# Designing a minibinder against a Pseudomonas DUF4365 protein

The target, a DUF4365 domain-containing protein from Pseudomonas: MSDVTGARGEFSVGFSMMRDVNGKPLFFVRHLGEKANLLDFMVNLLDGDEQETGEFFMIQVKSTKAAKSTGSIPARFKAAEVSAAHSRKVPVYLVAVDDAPGRNREILFIAIDKNRHAGVSLVPRLHDLNCDVTLESLRDEVRAHHASKLDNFVSKFGVDK

The starting binder, 93 residues long: GREEFREAVEEGKEELREMEKKKRGHEAFAVRMVINYLDAILDDDDDDDDDDDVEELIELLKEYKDIKPELIKELIKIVKNVLKEARRRRRRR

This is the structural model for those sequences.
């Protein structure tokens, strides 16, 4: 897999997440740089005046041009990374970009919440960041997590067993 | 070939770095993403696709033009000039 495929994936995720939903953006996206963290972006929620609230989550982006059009798509997140995600006390998501030629790019994701203990090798085609309703639901659960003051993150976007 | 391409890209990146300094928030982030994409193109050992990779970046920017139309137009202009300059440098050899 070339560095270009990865760069396209990160670009696509960042731009998709910055879009307006019902006339206003929901998120402020920051690139974290490869050396400082094993995660690609820190994403802060925005209030109605487009100001960062300090409620944030983090994502790792994996991209492929080789996924089949059906079935789950490859995205690796090791068991050690799952453990590290739990210790961060903020929501963490794995994003898998299906960038295969000849079809519209899908930007799928799952949560690495407290109920996941094993690593990830596949991401199902269930939750797409390009869907406005999904993006609003993501914003809402991140907000709820921060409001709860609880360390353990529970998500509606966990892997379906 | 590859040397001329690298020179054109580095000139474009310098222009983008100056643009990034002047932008804030989402716009600075967007400029940084274009810089990172150009770096990925330069880091790829397969230089047969250099021009195509830049064309793909232009097409990707067009996909997102509705998000930040004025910024996207600026970015496309700079990236197109990288390609134009790379081609000019190769013809001079």

The site centres on a target helix carrying F11, G14, F15 and M18, beside strand residues F27 to H31 and F41. Charged target residues, including D3, R8, R19, K65 and R105, surround this hydrophobic patch. The binder meets it mainly with helices 2 and 3.

All structures and binding changes here come from computer predictions, not measurements. Each step mutates the incumbent, the best design so far. Residues belong to the binder unless marked as the target's.

## Step 1: I67->V

Q: I67, in helix 3, rests against target F15 and R19. How does I67->V affect recognition of the target?

A: Predicted recognition is essentially the same. Valine keeps both contacts and adds target M18, while H26 gains a hydrogen bond to the target V29 backbone. A smaller branched side chain seems sufficient, but the incumbent stays.

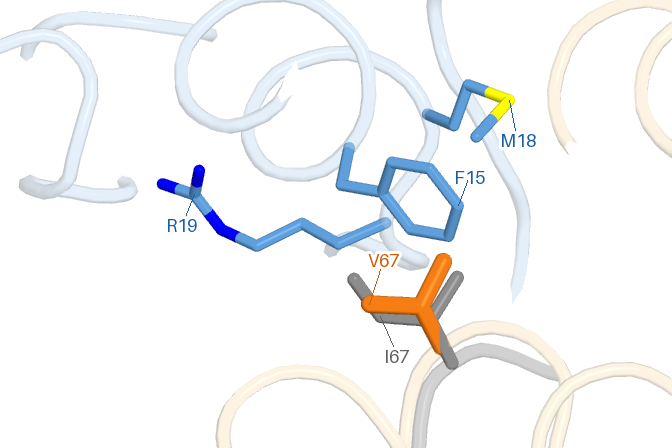
I67->V beside target F15, M18 and R19, with the old side chain gray, the new one orange and target residues blue. In every panel, a dashed line is a polar contact in that particular model; the description keeps to bonds found in a majority of the models.

## Step 2: H26->L + N81->K

Q: H26, in helix 2, touches target M18 and F28 and hydrogen-bonds to the target F27 backbone. N81, in helix 4, has no stable contact. Is H26->L + N81->K at least as good as the incumbent?

A: Yes, it is predicted to match it, though it is not adopted. L26 lies against target F15 and M18 without the hydrogen bond, and K81 stays unengaged. Hydrophobic contact may offset the lost bond.

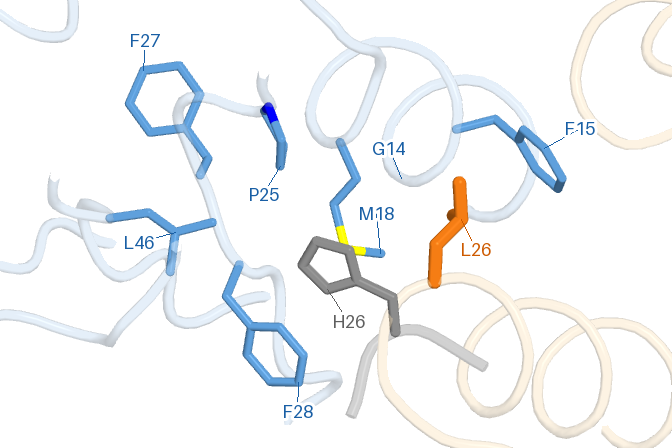
H26->L with target F15, M18, F27 and F28.

## Step 3: M33->Y + D44->M

Q: M33, in helix 2, contacts target F11, H31 and F41, while loop residue D44 grazes target S2 and V4. Will M33->Y + D44->M engage the target more strongly?

A: No, less strongly in the prediction. Y33 adds target G14 and F15, and M44 meets target V4, but F29 loses target G14, M18 and V29. Tyrosine may crowd its neighbour, although neither mutation is tested alone.

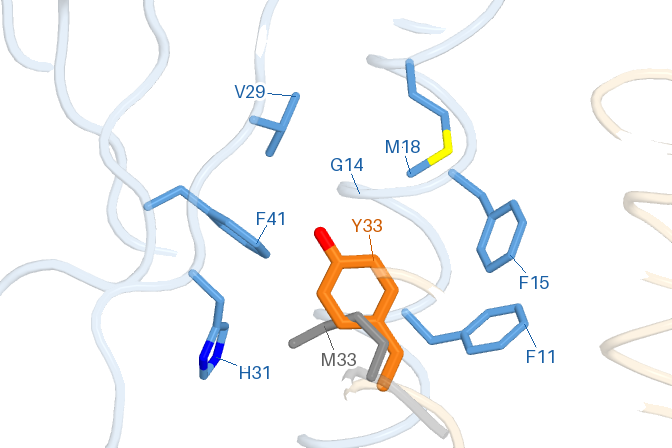
M33->Y among target F11, G14, F15, H31 and F41.

## Step 4: H26->L + Y64->K

Q: H26 bonds to the target strand, and Y64, in helix 3, covers target F11, S12 and F15. What does H26->L + Y64->K do to recognition?

A: Predicted recognition suffers. L26 retains only target M18, and K64 keeps target F11 and F15 but loses target S12. Since L26 is tolerated in step 2, losing the ring at position 64 is the likelier cause.

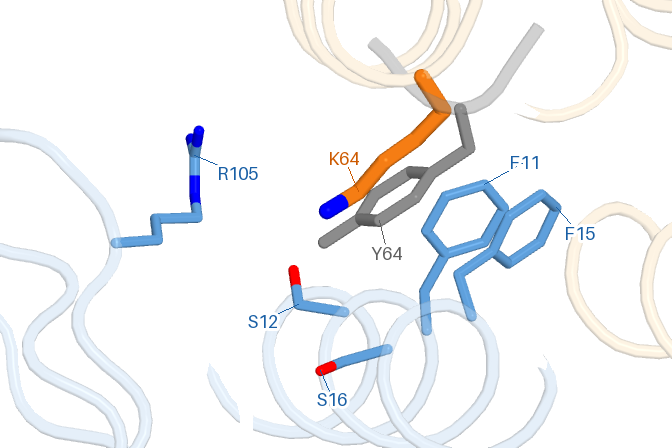
Y64->K beside target F11, S12 and F15.

## Step 5: F29->N + Y37->P

Q: In helix 2, F29 nestles among target G14, M18, V29, R30, H31 and F41. Y37 contacts target V4, A7 and R8, hydrogen-bonding to the last. Does F29->N + Y37->P clear the incumbent's bar?

A: No, it is predicted to fall far short. N29 makes only a hydrogen bond to the target V29 backbone, and P37 touches only target A7. Removing both rings probably strips away buried surface, and proline may distort the helix. Their shares of the loss cannot be separated.

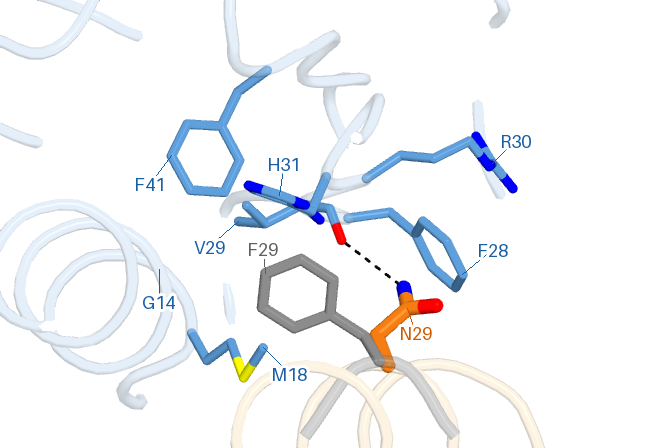
F29->N among target G14, M18, V29, H31 and F41.

## Step 6: G25->Y + E63->N

Q: Loop residue G25 brushes target F28, and E63, in helix 3, forms a salt bridge with target R105. Will G25->Y + E63->N let the binder hold more strongly?

A: No, modelled binding is far weaker. Y25 still only brushes target F28, and N63 gives up the bridge. Y64 also loses target S12, and I67 loses target F15. The missing charge, the loss of glycine's backbone freedom, or both could be responsible.

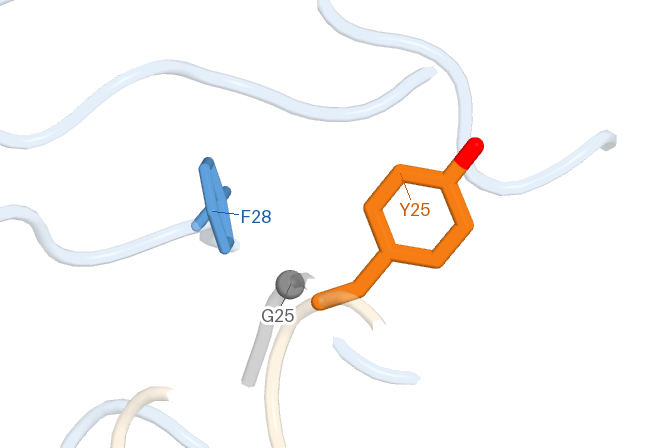
G25->Y beside target F28.

## Step 7: Y64->E

Q: Y64 lies across target F11, S12 and F15. What is the effect of Y64->E on recognition?

A: Predicted recognition suffers greatly. E64 keeps only target F15, the bridge from E63 to target R105 disappears, and E56 switches from target K65 to target R8. A carboxylate is probably a poor substitute for a ring between the target's phenylalanines.

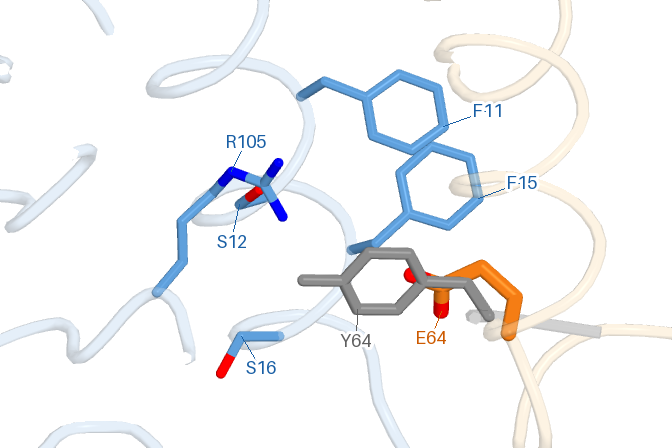
Y64->E with target F11, S12, F15 and R105.

## Step 8: E56->N

Q: E56, in helix 3, forms a salt bridge with target K65. Does E56->N measure up to the incumbent?

A: Yes, it matches it in the prediction, without replacing it. N56 loses the bridge and only skims target R8. That charge pair appears dispensable, as salt bridges exposed to water often are.

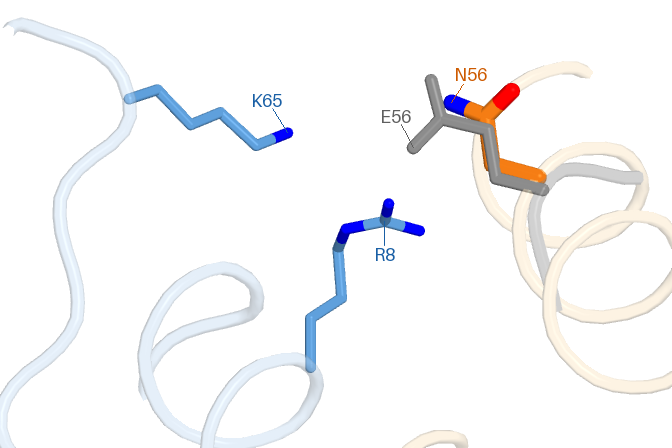
E56->N with target R8 and K65.

## Step 9: L57->R

Q: L57, in helix 3, has only glancing contact with target F11. Will L57->R engage the target more strongly?

A: No, computed binding is about as strong, so the incumbent stays. The binder shifts, and R57 meets target D3 and A7 and forms a salt bridge with target E34. H26, F29 and A30 each lose a former partner, so gains and losses may cancel.

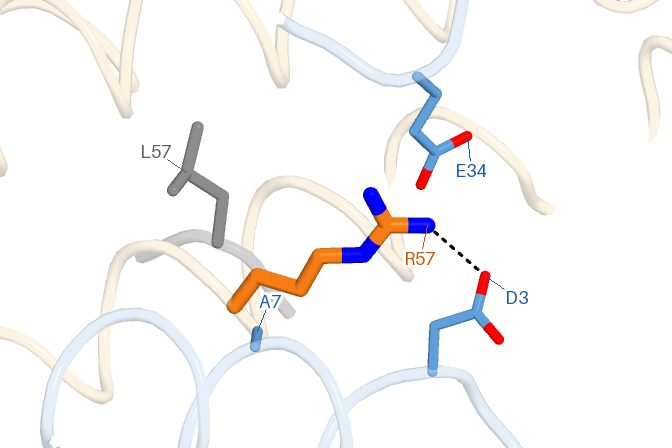
L57->R with target D3, A7 and E34, the old binder laid onto the new pose.

## Step 10: D43->S + L61->R

Q: D43, in helix 2, sits near the like-charged target D3, and L61, in helix 3, touches target F11. How does D43->S + L61->R change recognition?

A: Predicted recognition suffers greatly. The binder cannot be placed reliably, so no contacts explain the result. Burying arginine beside target F11 is a plausible cause, but it is not tested alone.

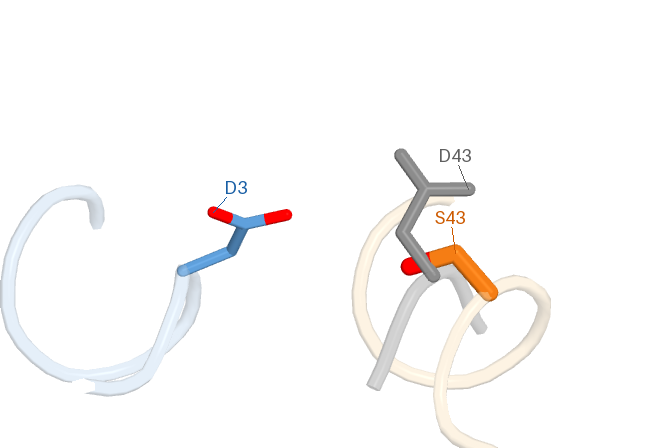
D43->S near target D3, the variant laid onto the earlier design's pose.

## Step 11: Y64->T

Q: The ring of Y64 spans target F11, S12 and F15. Is Y64->T at least the incumbent's equal?

A: No, it is predicted to fall short. T64 reaches only target F15, and I67 loses target R19. Threonine is uncharged, which suggests that size and shape matter here as well as charge.

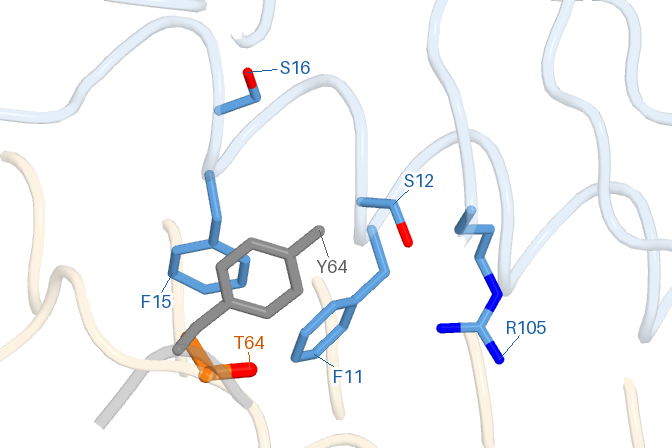
Y64->T beside target F11, S12 and F15.

## Step 12: A30->P

Q: A30, in helix 2, sits against target F15. Will A30->P strengthen binding?

A: No, predicted strength is about the same, and alanine stays. P30 touches target F15 and M18, and K68 gains target M18 as H26 loses it. Proline may be tolerated because it is compact and lies near the start of the helix.

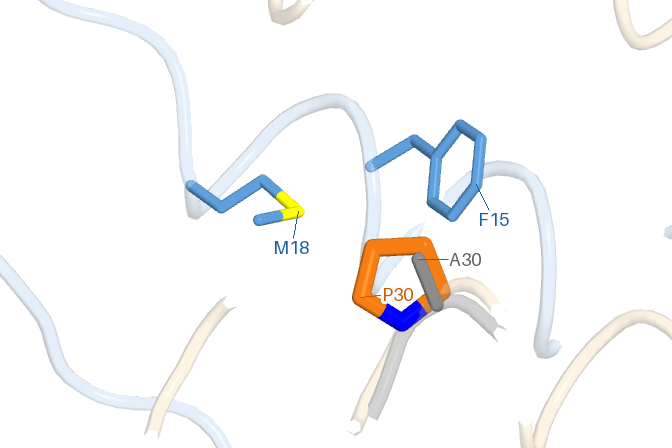
A30->P beside target F15 and M18.

## Step 13: M33->L

Q: M33 reaches from helix 2 to target F11, H31 and F41. What does M33->L mean for recognition?

A: Predicted recognition improves, and this variant becomes the incumbent. L33 settles against target E10, F11 and F15, and H26 gains a hydrogen bond to the target V29 backbone. Leucine, shorter and less flexible than methionine, seems to fit the target helix while leaving F29 undisturbed, in contrast to the tyrosine variant.

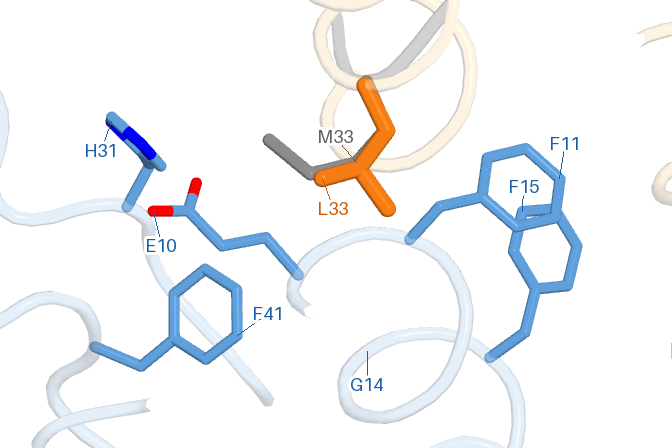
M33->L among target E10, F11, F15, H31 and F41.

## Step 14: L60->M + E63->P

Q: In helix 3, L60 contacts target R8 and F11, and E63 pairs with target R105. Does L60->M + E63->P meet the incumbent's standard?

A: No, it falls short in the prediction. M60 keeps both contacts and adds target R105, but P63 has no lasting contact, and Y64 loses target F11. Proline removes the salt bridge and may bend the helix, though methionine could also contribute.

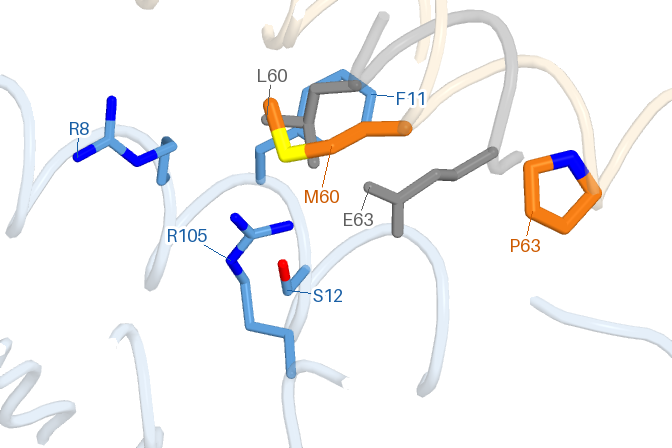
L60->M + E63->P with target R8, F11, S12 and R105.

## Step 15: A30->W + Y64->N

Q: A30 touches target F15, and Y64 covers target F11, S12 and F15. Will A30->W + Y64->N engage the target more strongly?

A: No, far less strongly, as modelled. W30 spreads over target G14, F15 and M18, but N64 keeps only target F15, and H26 loses its bond to target V29. The result fits the earlier losses at position 64, and tryptophan's bulk may add to it.

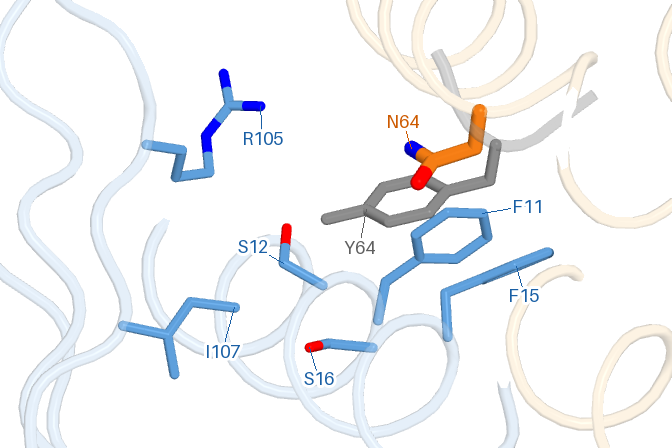
Y64->N beside target F11, S12 and F15.

## Step 16: Y64->F

Q: Y64 presents a hydroxyl-bearing ring to target F11, S12 and F15. How does Y64->F affect recognition?

A: Predicted recognition looks essentially unchanged, and tyrosine stays. F64 keeps the same partners. Together with the other substitutions here, this suggests that the aromatic ring does the work and the hydroxyl adds little.

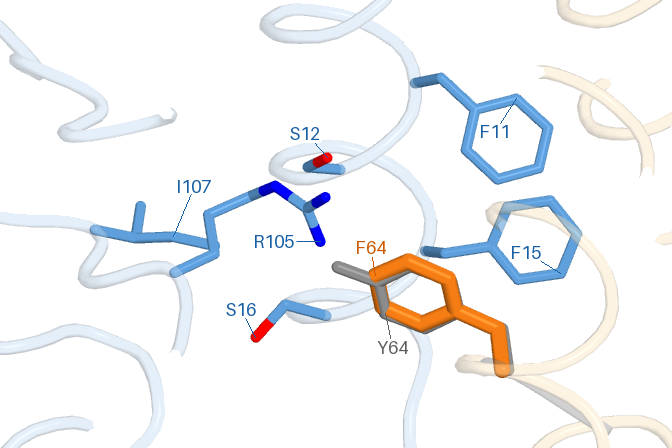
Y64->F beside target F11, S12 and F15.

## Step 17: H26->N + I67->V

Q: H26 now touches target M18 and F28 and hydrogen-bonds to the backbone of target F27 and V29. I67 contacts target F15, M18 and R19. Does H26->N + I67->V clear the incumbent's bar?

A: Yes, it is predicted to surpass it, and both mutations are carried forward. Both positions keep their partners and A30 adds target M18, so the contacts explain little. V67 alone is neutral in step 1, hinting that asparagine fits the strand better, but that comparison predates L33.

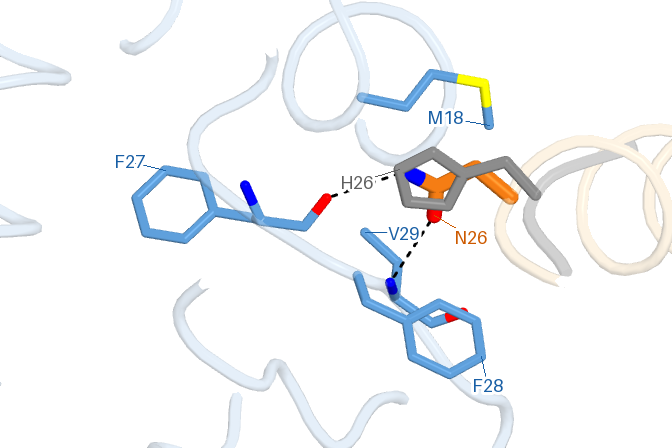
H26->N with target M18, F27, F28 and V29.

## Step 18: D43->K

Q: D43 places a negative charge near target D3. Will D43->K let the binder hold more strongly?

A: No, expected binding is about as strong, and the mutation is not kept. K43 removes the like-charge pairing but hardly reaches target D3. Water probably screens the charges at this edge of the site.

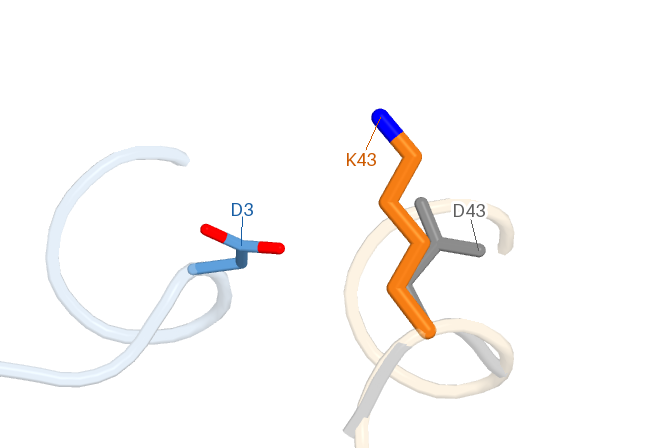
D43->K near target D3.

## The final design

The best design carries H26->N + M33->L + I67->V. It is predicted to bind better than the starting design, with a confidently modelled interface.

Its sequence: GREEFREAVEEGKEELREMEKKKRGNEAFAVRLVINYLDAILDDDDDDDDDDDVEELIELLKEYKDVKPELIKELIKIVKNVLKEARRRRRRR

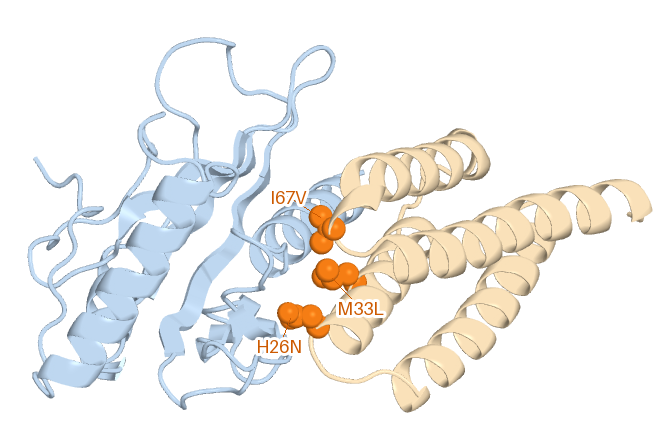
The final complex, with the target pale blue, the binder pale orange and the side chains that differ from the start as orange spheres.

## What this target wants from a binder

The predictions favor a closely fitted hydrophobic face over target F11, F15 and M18. The clearest preferences are an aromatic ring at binder position 64, either tyrosine or phenylalanine, and leucine over methionine at 33. A compact residue at 30 and aliphatic side chains at 60, 61, 67 and 72 complete that face. F29 and Y37 look like anchors, although they are only replaced together.

At the rim, the favored design pairs V67 with N26, which hydrogen-bonds to the target strand's backbone. E63 appears worth keeping opposite target R105, though both variants lacking it carry another mutation. The charges at 43 and 56 seem to matter little.

The predictions argue against nonaromatic polar or charged residues at 64. Less certainly, because the mutations come in pairs, they also discourage bulky rings at 25, 30 and 33, arginine at 61, and proline at 37 or 63. Extra contacts alone do not ensure better predicted binding, especially when neighbouring residues lose theirs.